# A nanobody against a Blepharisma tyrosine phosphatase

An arginine sits on a helix of the protein-tyrosine-phosphatase from Blepharisma stoltei, with a lysine and a glutamate on one side and several isoleucines nearby. This surface is the site for our nanobody. Every structure and effect described here is computed by a structure prediction model, and no binding was measured.

Target sequence: MYLLDEIEDGLYLGDKEQASQLNLLFKFKITHILIAGTGSGLEPYFSSRFVYKQLPIVDCPSFDILNYFDEATEFIEEAINSGGRVMVHCAQGISRSASIVIAYIMKQRCWNFRKAKLFVQYLHPPTKPNRGFAKQLEIYSRILSIREPASTTKRNASCACTLF

Starting nanobody: QVQLQESGGGLVQAGGSLRLSCAVSGITFSDADMYWYRQAPGKQRELVAIIRDDGKTRYADSAKGRFTISRDNTKNTVYLQMDNLKPEDTAVYYCNAFADDEEYWGQGTQVTVSS

A model of the two together, with the target as the first chain:
């Protein structure tokens, strides 16, 4: 039986093969699917059943994935906060989708890149952002640290980060 | 061996300006993302400004509009132009580089802004 790697409650990281299996998506009660890429096997196969977001991310070091982290993490945040369960995937679940999940973990937990990567890697062993994505994740970690915490009307503790 | 050497700190009156420099050796500077941090007495070190290897910049809210980060890849140097300085800007300013999955720190330069 095929499984999805759970990164935290309601958040899953996988590949295109897993994303094409409706029985697997139902088993894990997936409601939202974030596709990190385009091309063969990266299709919103079941758009009548799931809320899709697809980002045109290319798995090469020069691709500016940094510009997509806010959009991607907000999609995941909104889905989970509404009671949904989110699968994030690319072709192999190694670089593109893993980078998005690491970015989300850094934002939610106020962790630096190294800590968030090791956490995701422990739960999803294939995790290995390409070198350029790793640089951009380091930049994103530092960008998160210079943003203000959530406003006084928001009680989300995830944004009270300080860099050490 | 990697070295980051800050300079340009000192004593300045409020409303004045300073330009900090950080000379970098031992890494491929054009591939490095460069950062300025500062640490005031009794406070945690905070990020002030970022300049990516492609020249794109970001600033902390406290610095935006007053500070400008820049780089000169021919001199392997990153700069922080600080204008309209306030006593609250008094701190040790640190240069930081990220390259090849490694982080490097300078020793810091003192900036003191008198009222």
């Amino acid at each position: 039986m095929y499984l999805l790697d759970e990164i935290e409650d309601g958040l899953y990281l996988g590949d295109k093969e897993q994303a094409s299996q409706l029985n697997l998506l139902f088993k894990f009660k997936i409601t939202h699917i974030l596709i990190a890429g385009t091309g063969s096997g990266l299709e919103p196969y079941f758009s009548s059943r799931f809320v899709y977001k697809q980002l045109p991310i290319v798995d090469c070091p020069s691709f500016d994935i940094l510009n997509y982290f806010d959009e991607a993490t907000e999609f995941i945040e909104e889905a989970i906060n509404s009671g949904g369960r989110v699968m994030v995937h690319c072709a192999q679940g190694i670089s593109r989708s893993a980078s998005i999940v690491i970015a989300y973990i850094m934002k939610q937990r106020c962790w630096n890149f190294r800590k968030a990567k090791l956490f995701v890697q422990y739960l999803h062993p294939p995790t290995k952002p390409n070198r350029g994505f790793a640089k951009q994740l380091e930049i994103y970690s530092r960008i998160l640290s210079i943003r203000e915490p959530a406003s006084t009307t928001k009680r989300n503790a995830s944004c009270a980060c300080t860099l050490f | 061996q990697v070295q980051l050497q800050e300079s340009g700190g000192g004593l300045v009156q409020a409303g004045g300006s300073l330009r900090l420099s950080c000379a970098v050796s031992g890494i491929t500077f054009s591939d490095a993302d460069m950062y300025w941090y500062r640490q005031a007495p009794g406070k945690q070190r905070e990020l002030v400004a970022i300049i990516r290897d492609d020249g794109k910049t970001r600033y902390a809210d406290s610095a935006k509009g007053r500070f400008t980060i820049s780089r000169d890849n021919t001199k392997n140097t990153v700069y922080l132009q600080m204008d309209n300085l306030k006593p609250e800007d008094t701190a040790v300013y640190y240069c930081n580089a990220f390259a090849d999955d490694e982080e490097y720190w300078g020793q810091g330069t003192q900036v003191t802004v008198s009222s």

Numbering is sequential along each chain. The arginine is target Arg142, and the starting design surrounds it with binder Tyr35, Tyr37, Leu47, Asn96 and Glu103. Each round makes one mutation in the binder and compares the result with the reference, the best design so far.

## CDR2, near Asp64 and the isoleucines

Consider glycine in place of Lys56, which forms a salt bridge with target Asp64. Relative to the reference, predicted affinity is neither raised nor lowered, so the starting design stays. Glycine makes no lasting contact. The bridge seems dispensable, perhaps because binder Arg52 also pairs with Asp64.

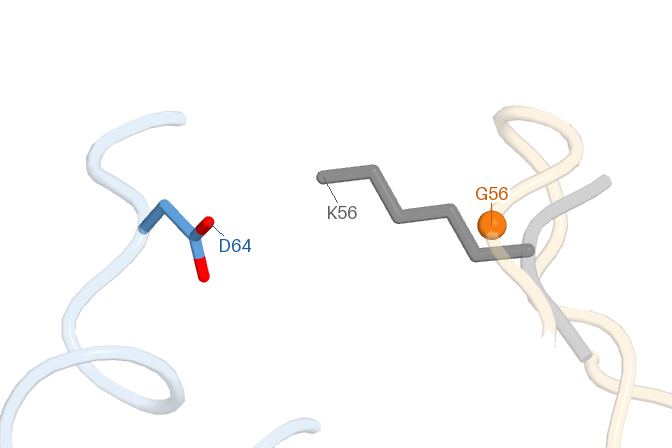
Glycine in place of Lys56 near target Asp64, with the old side chain in gray, the new residue in orange and target residues in blue. Only one of the repeated predictions is pictured each time, with dashes for its possible hydrogen bonds; the text counts only contacts that most of the models share.

Next comes leucine in place of Ile50, which only grazes target Ile143. The prediction marks this as probably a neutral change, and it is not kept. Leucine rests on target Ile139, so one hydrophobic side chain apparently serves as well as the other.

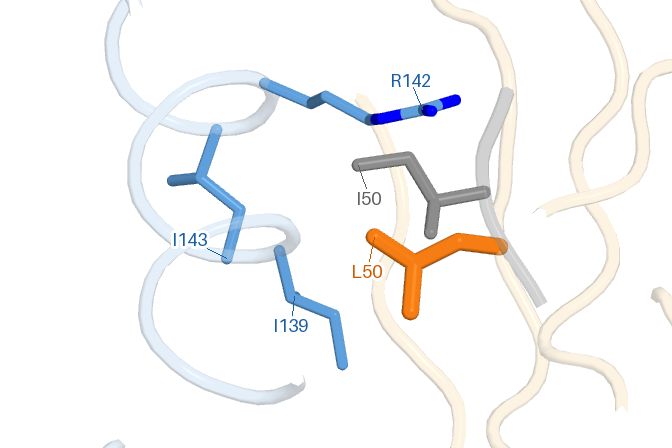
Leucine in place of Ile50, with target Ile139, Arg142 and Ile143.

## Aspartates in CDR1 and CDR3

Round three puts tryptophan in place of Asp33, which lightly brushes target Lys135 and Ile139. The computed call is far worse. The model cannot place this variant with confidence, so here, as in similar cases, there are no new contacts to read. The large ring may not fit, and the mutation also removes a negative charge near Lys135.

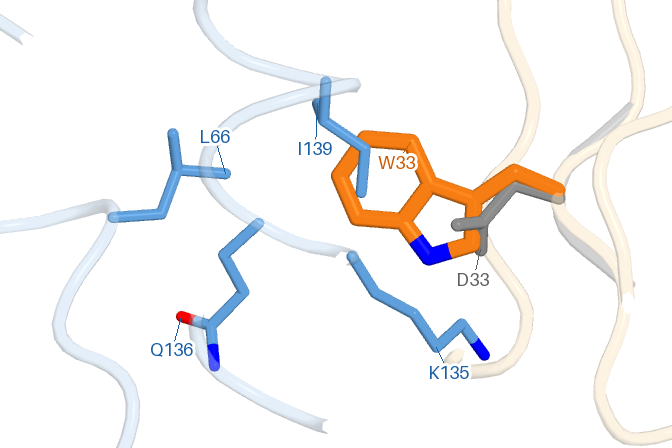
Tryptophan in place of Asp33, laid onto the earlier design's pose, with target Leu66, Lys135, Gln136 and Ile139.

Now take glycine in place of Asp100, which has no persistent contact with the target. Modeling suggests that the binder loses affinity. Its pose becomes uncertain, and the old contacts do not explain why. Glycine may loosen CDR3, or the charge may matter near target Arg131.

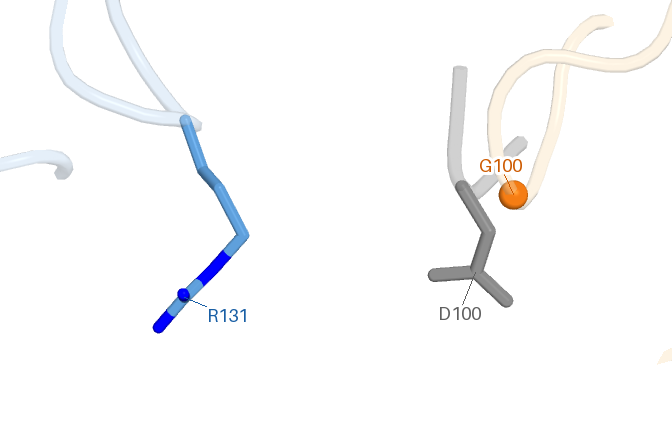
Glycine in place of Asp100, with target Arg131.

## Around Arg142

Round five tries histidine in place of Tyr35, whose ring lies against target Arg142. The bottom line is much poorer predicted binding, and no dependable pose emerges. An aromatic face is a good partner for arginine's flat guanidinium group, but the smaller, more polar histidine ring probably covers it less well.

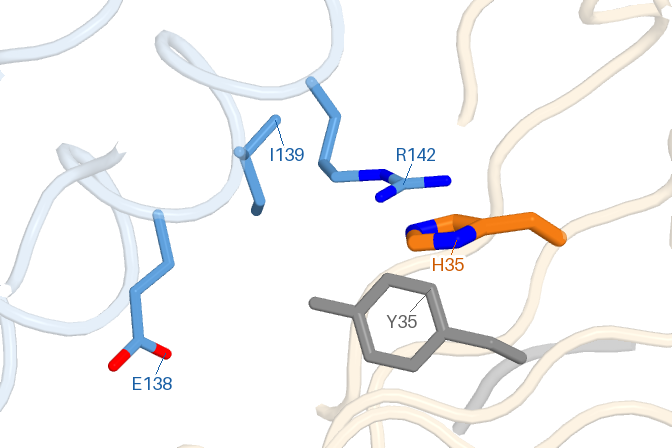
Histidine in place of Tyr35, with target Glu138, Ile139 and Arg142.

At the same position against Arg142, we try glutamate in place of Tyr35. In this model, the mutation appears to leave the binder far worse at binding the target, and the pose is again unresolved. An opposite charge evidently cannot replace the ring, and nearby target Glu138 may repel it.

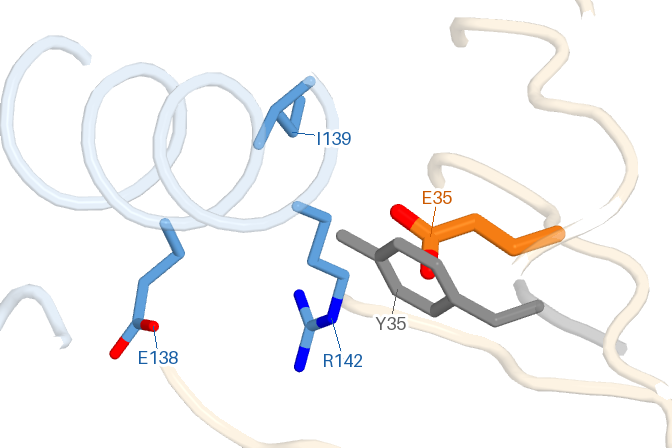
Glutamate in place of Tyr35, with target Glu138, Ile139 and Arg142.

Consider arginine in place of Asn96, which hydrogen-bonds to target Arg142. Predicted affinity is sharply lowered, with no trustworthy pose. A small hydrogen-bond acceptor has become a long cation, which likely both crowds and repels the target's arginine.

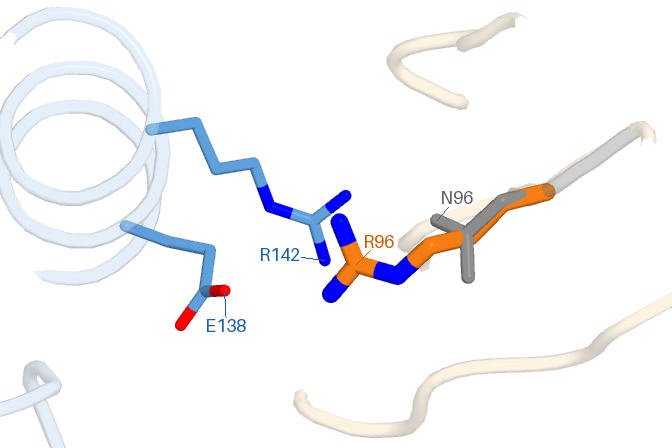
Arginine in place of Asn96, laid onto the earlier design's pose, with target Glu138 and Arg142.

Round eight puts arginine in place of Glu103, the salt-bridge partner of target Arg142. By the prediction, this is probably a much worse binder, and its placement is uncertain. Reversing the charge presumably turns an attraction into a repulsion.

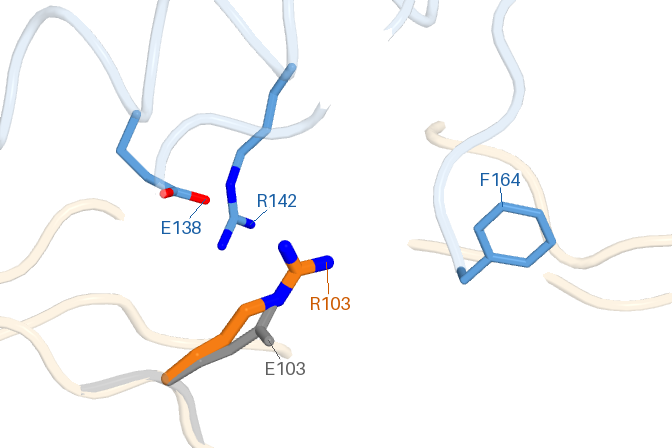
Arginine in place of Glu103, laid onto the earlier design's pose, with target Glu138, Arg142 and Phe164.

We return to the ring that lies on Arg142, with methionine in place of Tyr35. The computed call is far worse, again without a settled pose. A smaller ring, an acid and a flexible hydrophobic chain have all fallen short, which suggests that this position needs tyrosine's broad aromatic face, and possibly its hydroxyl.

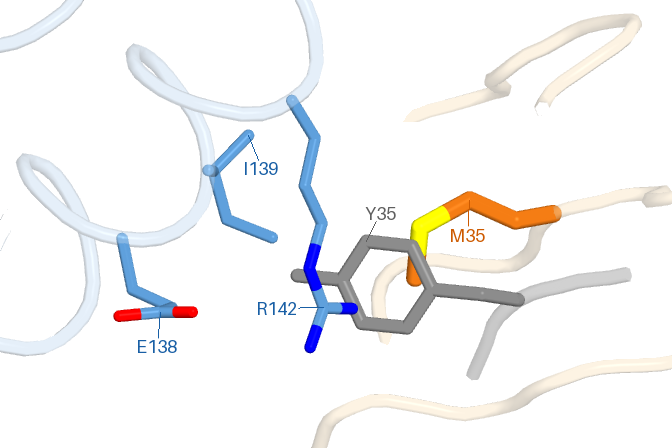
Methionine in place of Tyr35, with target Glu138, Ile139 and Arg142.

## Facing Lys135 and Glu138

Round ten tries threonine in place of Asp53, which forms a salt bridge with target Lys135. Modeling suggests a loss of affinity, and the model is unsure where the binder sits. Threonine can hydrogen-bond but has no charge, so this bridge seems to matter more than the one removed at Lys56.

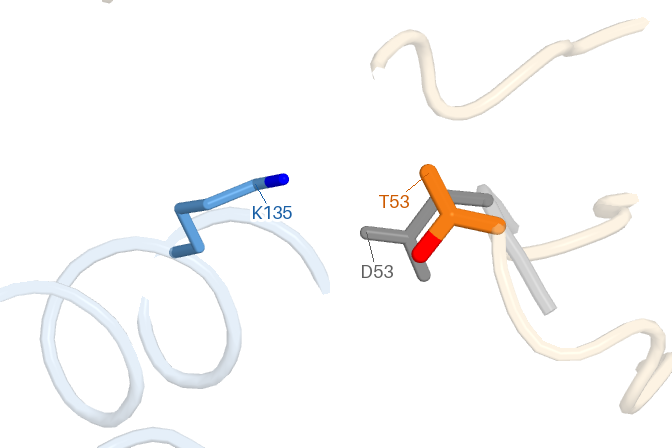
Threonine in place of Asp53, with target Lys135.

Next is aspartate in place of Phe98, whose ring rests against target Glu138. The bottom line is poorer predicted binding, with no reliable pose. The likely costs are lost packing surface and an acid set beside another acid. The starting design is still the reference.

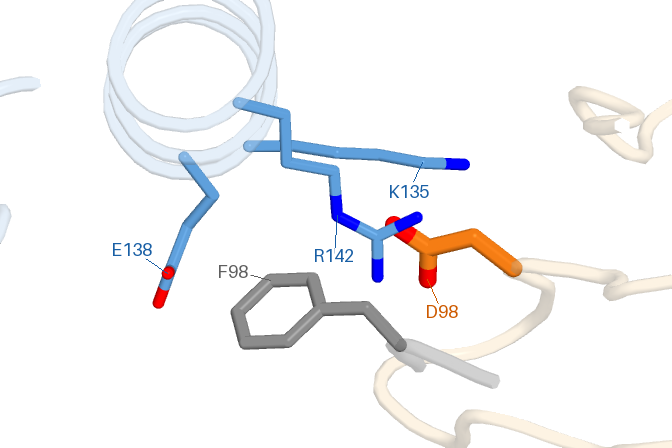
Aspartate in place of Phe98, with target Lys135, Glu138 and Arg142.

## The isoleucine patch and CDR3

Round twelve puts tryptophan in place of Arg58, which leans on target Ile143 and lies close to the like charge of target Arg147. In this model, the binder appears better at binding the target, and the variant becomes the reference. Tryptophan covers both Ile143 and Ile146. The gain may come from burying hydrophobic surface, from removing the repulsion, or from both.

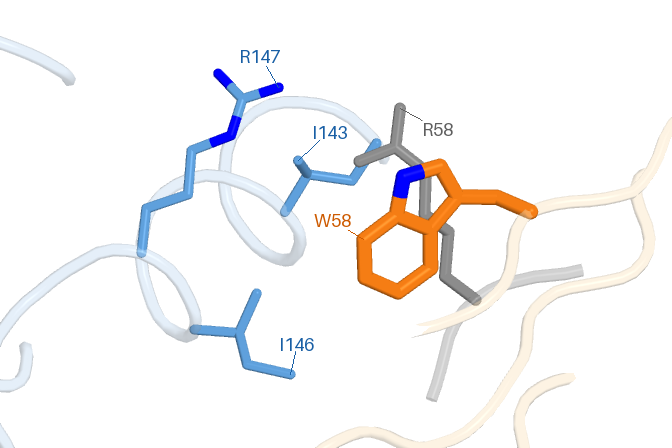
Tryptophan in place of Arg58, with target Ile143, Ile146 and Arg147.

Consider tyrosine in place of Phe98, which in the new reference touches target Glu138 and Arg142. Predicted affinity is raised, and the mutation is carried forward alongside Trp58. The ring now lies against Lys135 and Glu138, and elsewhere binder Ala60 gains contact with target Ile146. A ring with a polar tip plausibly suits these charged neighbors, although no hydrogen bond from the hydroxyl is seen.

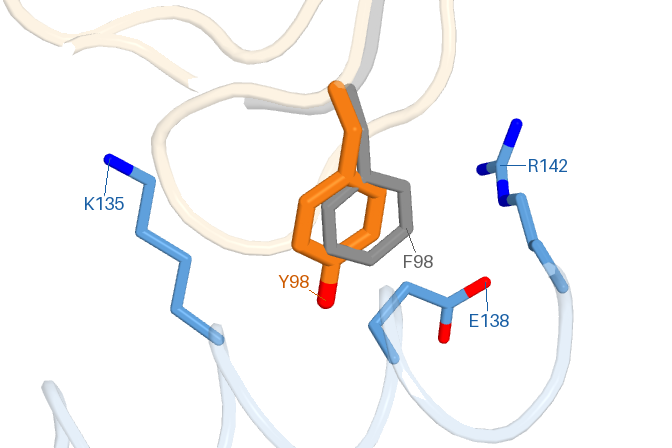
Tyrosine in place of Phe98, with target Lys135, Glu138 and Arg142.

Then comes glycine in place of Tyr98, the ring lying on target Lys135 and Glu138. The prediction marks this as probably a much worse binder, so tyrosine stays. Glycine holds no steady contact. Together with the aspartate result, this suggests that position 98 needs a large ring to lie along the target's side chains.

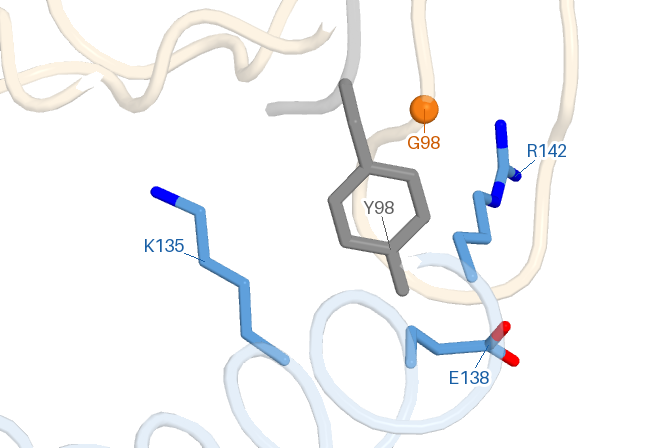
Glycine in place of Tyr98, with target Lys135, Glu138 and Arg142.

Round fifteen tries phenylalanine in place of Tyr59, which has only marginal contact with target Ile146. The computed call is no real difference, and the reference is unchanged. Phenylalanine skims Ile146 in the same way, so the hydroxyl seems to contribute little.

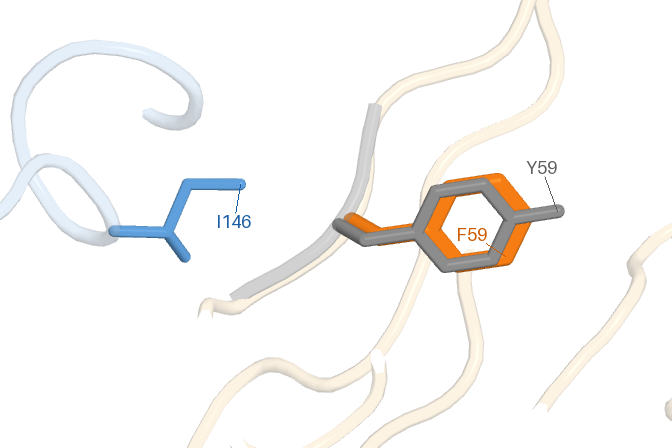
Phenylalanine in place of Tyr59, with target Ile146.

Now take leucine in place of Asp101, which has no stable contact with the target. Modeling suggests that the binder gains affinity, and the mutation is kept. Leucine settles against target Ala134, while binder Asp33 loses the packing it had on Ile139 in the reference. The likely benefit is that a nonpolar side chain covers alanine's methyl group, a poor partner for aspartate.

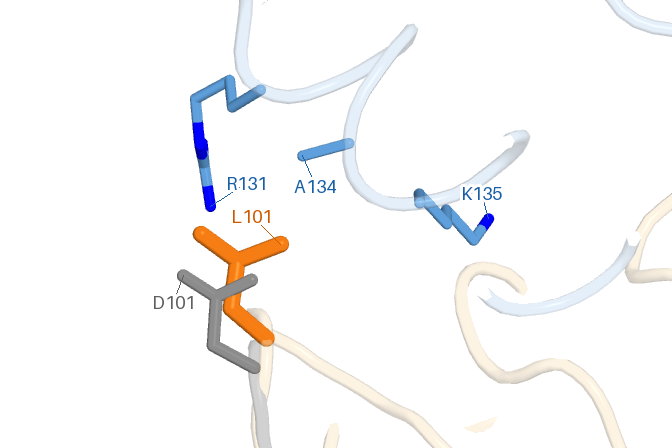
Leucine in place of Asp101, with target Arg131, Ala134 and Lys135.

## The whole interface

The best design carries Trp58, Tyr98 and Leu101. It is predicted to bind far better than the start, and its interface is modeled with confidence.

Final nanobody: QVQLQESGGGLVQAGGSLRLSCAVSGITFSDADMYWYRQAPGKQRELVAIIRDDGKTWYADSAKGRFTISRDNTKNTVYLQMDNLKPEDTAVYYCNAYADLEEYWGQGTQVTVSS

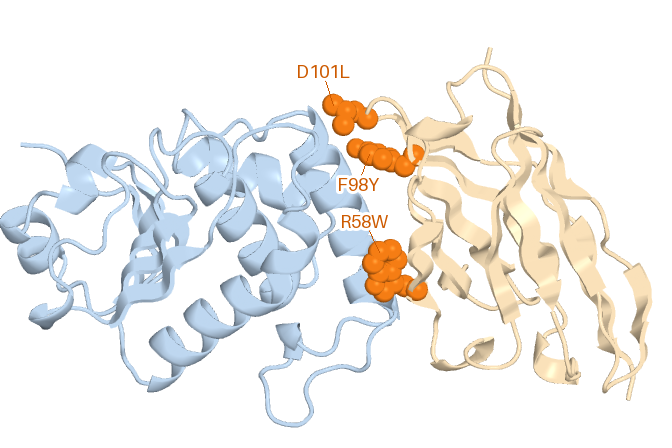
The final complex, with the target in pale blue, the binder in pale orange and the side chains that differ from the start as orange spheres.

The predictions favor a binder that encloses target Arg142 with a tyrosine ring at position 35, hydrogen bonds from Tyr37 and Asn96, and an acid at 103. They also favor acids facing the other positive residues: in the final model, binder Asp33 and Asp53 pair with target Lys135, and Asp100 with Arg131. Binder Arg52 pairs with target Asp64, where a second positive partner at position 56 appears optional.

Around these polar contacts, the predictions favor covering nonpolar surface. Tryptophan at 58 ends up against target Leu66, Ile139 and Ile143, while binder Leu47 and Ala60 meet Ile146. Position 50 accepts isoleucine or leucine, tyrosine at 98 lies along Lys135 and Glu138, and leucine at 101 covers Ala134. The changes to avoid, by these predictions, are positive charge beside Arg142, loss of the ring at 35 or 98 or a smaller ring at 35, a bulky residue at 33, and removal of the acids at 53 and 100.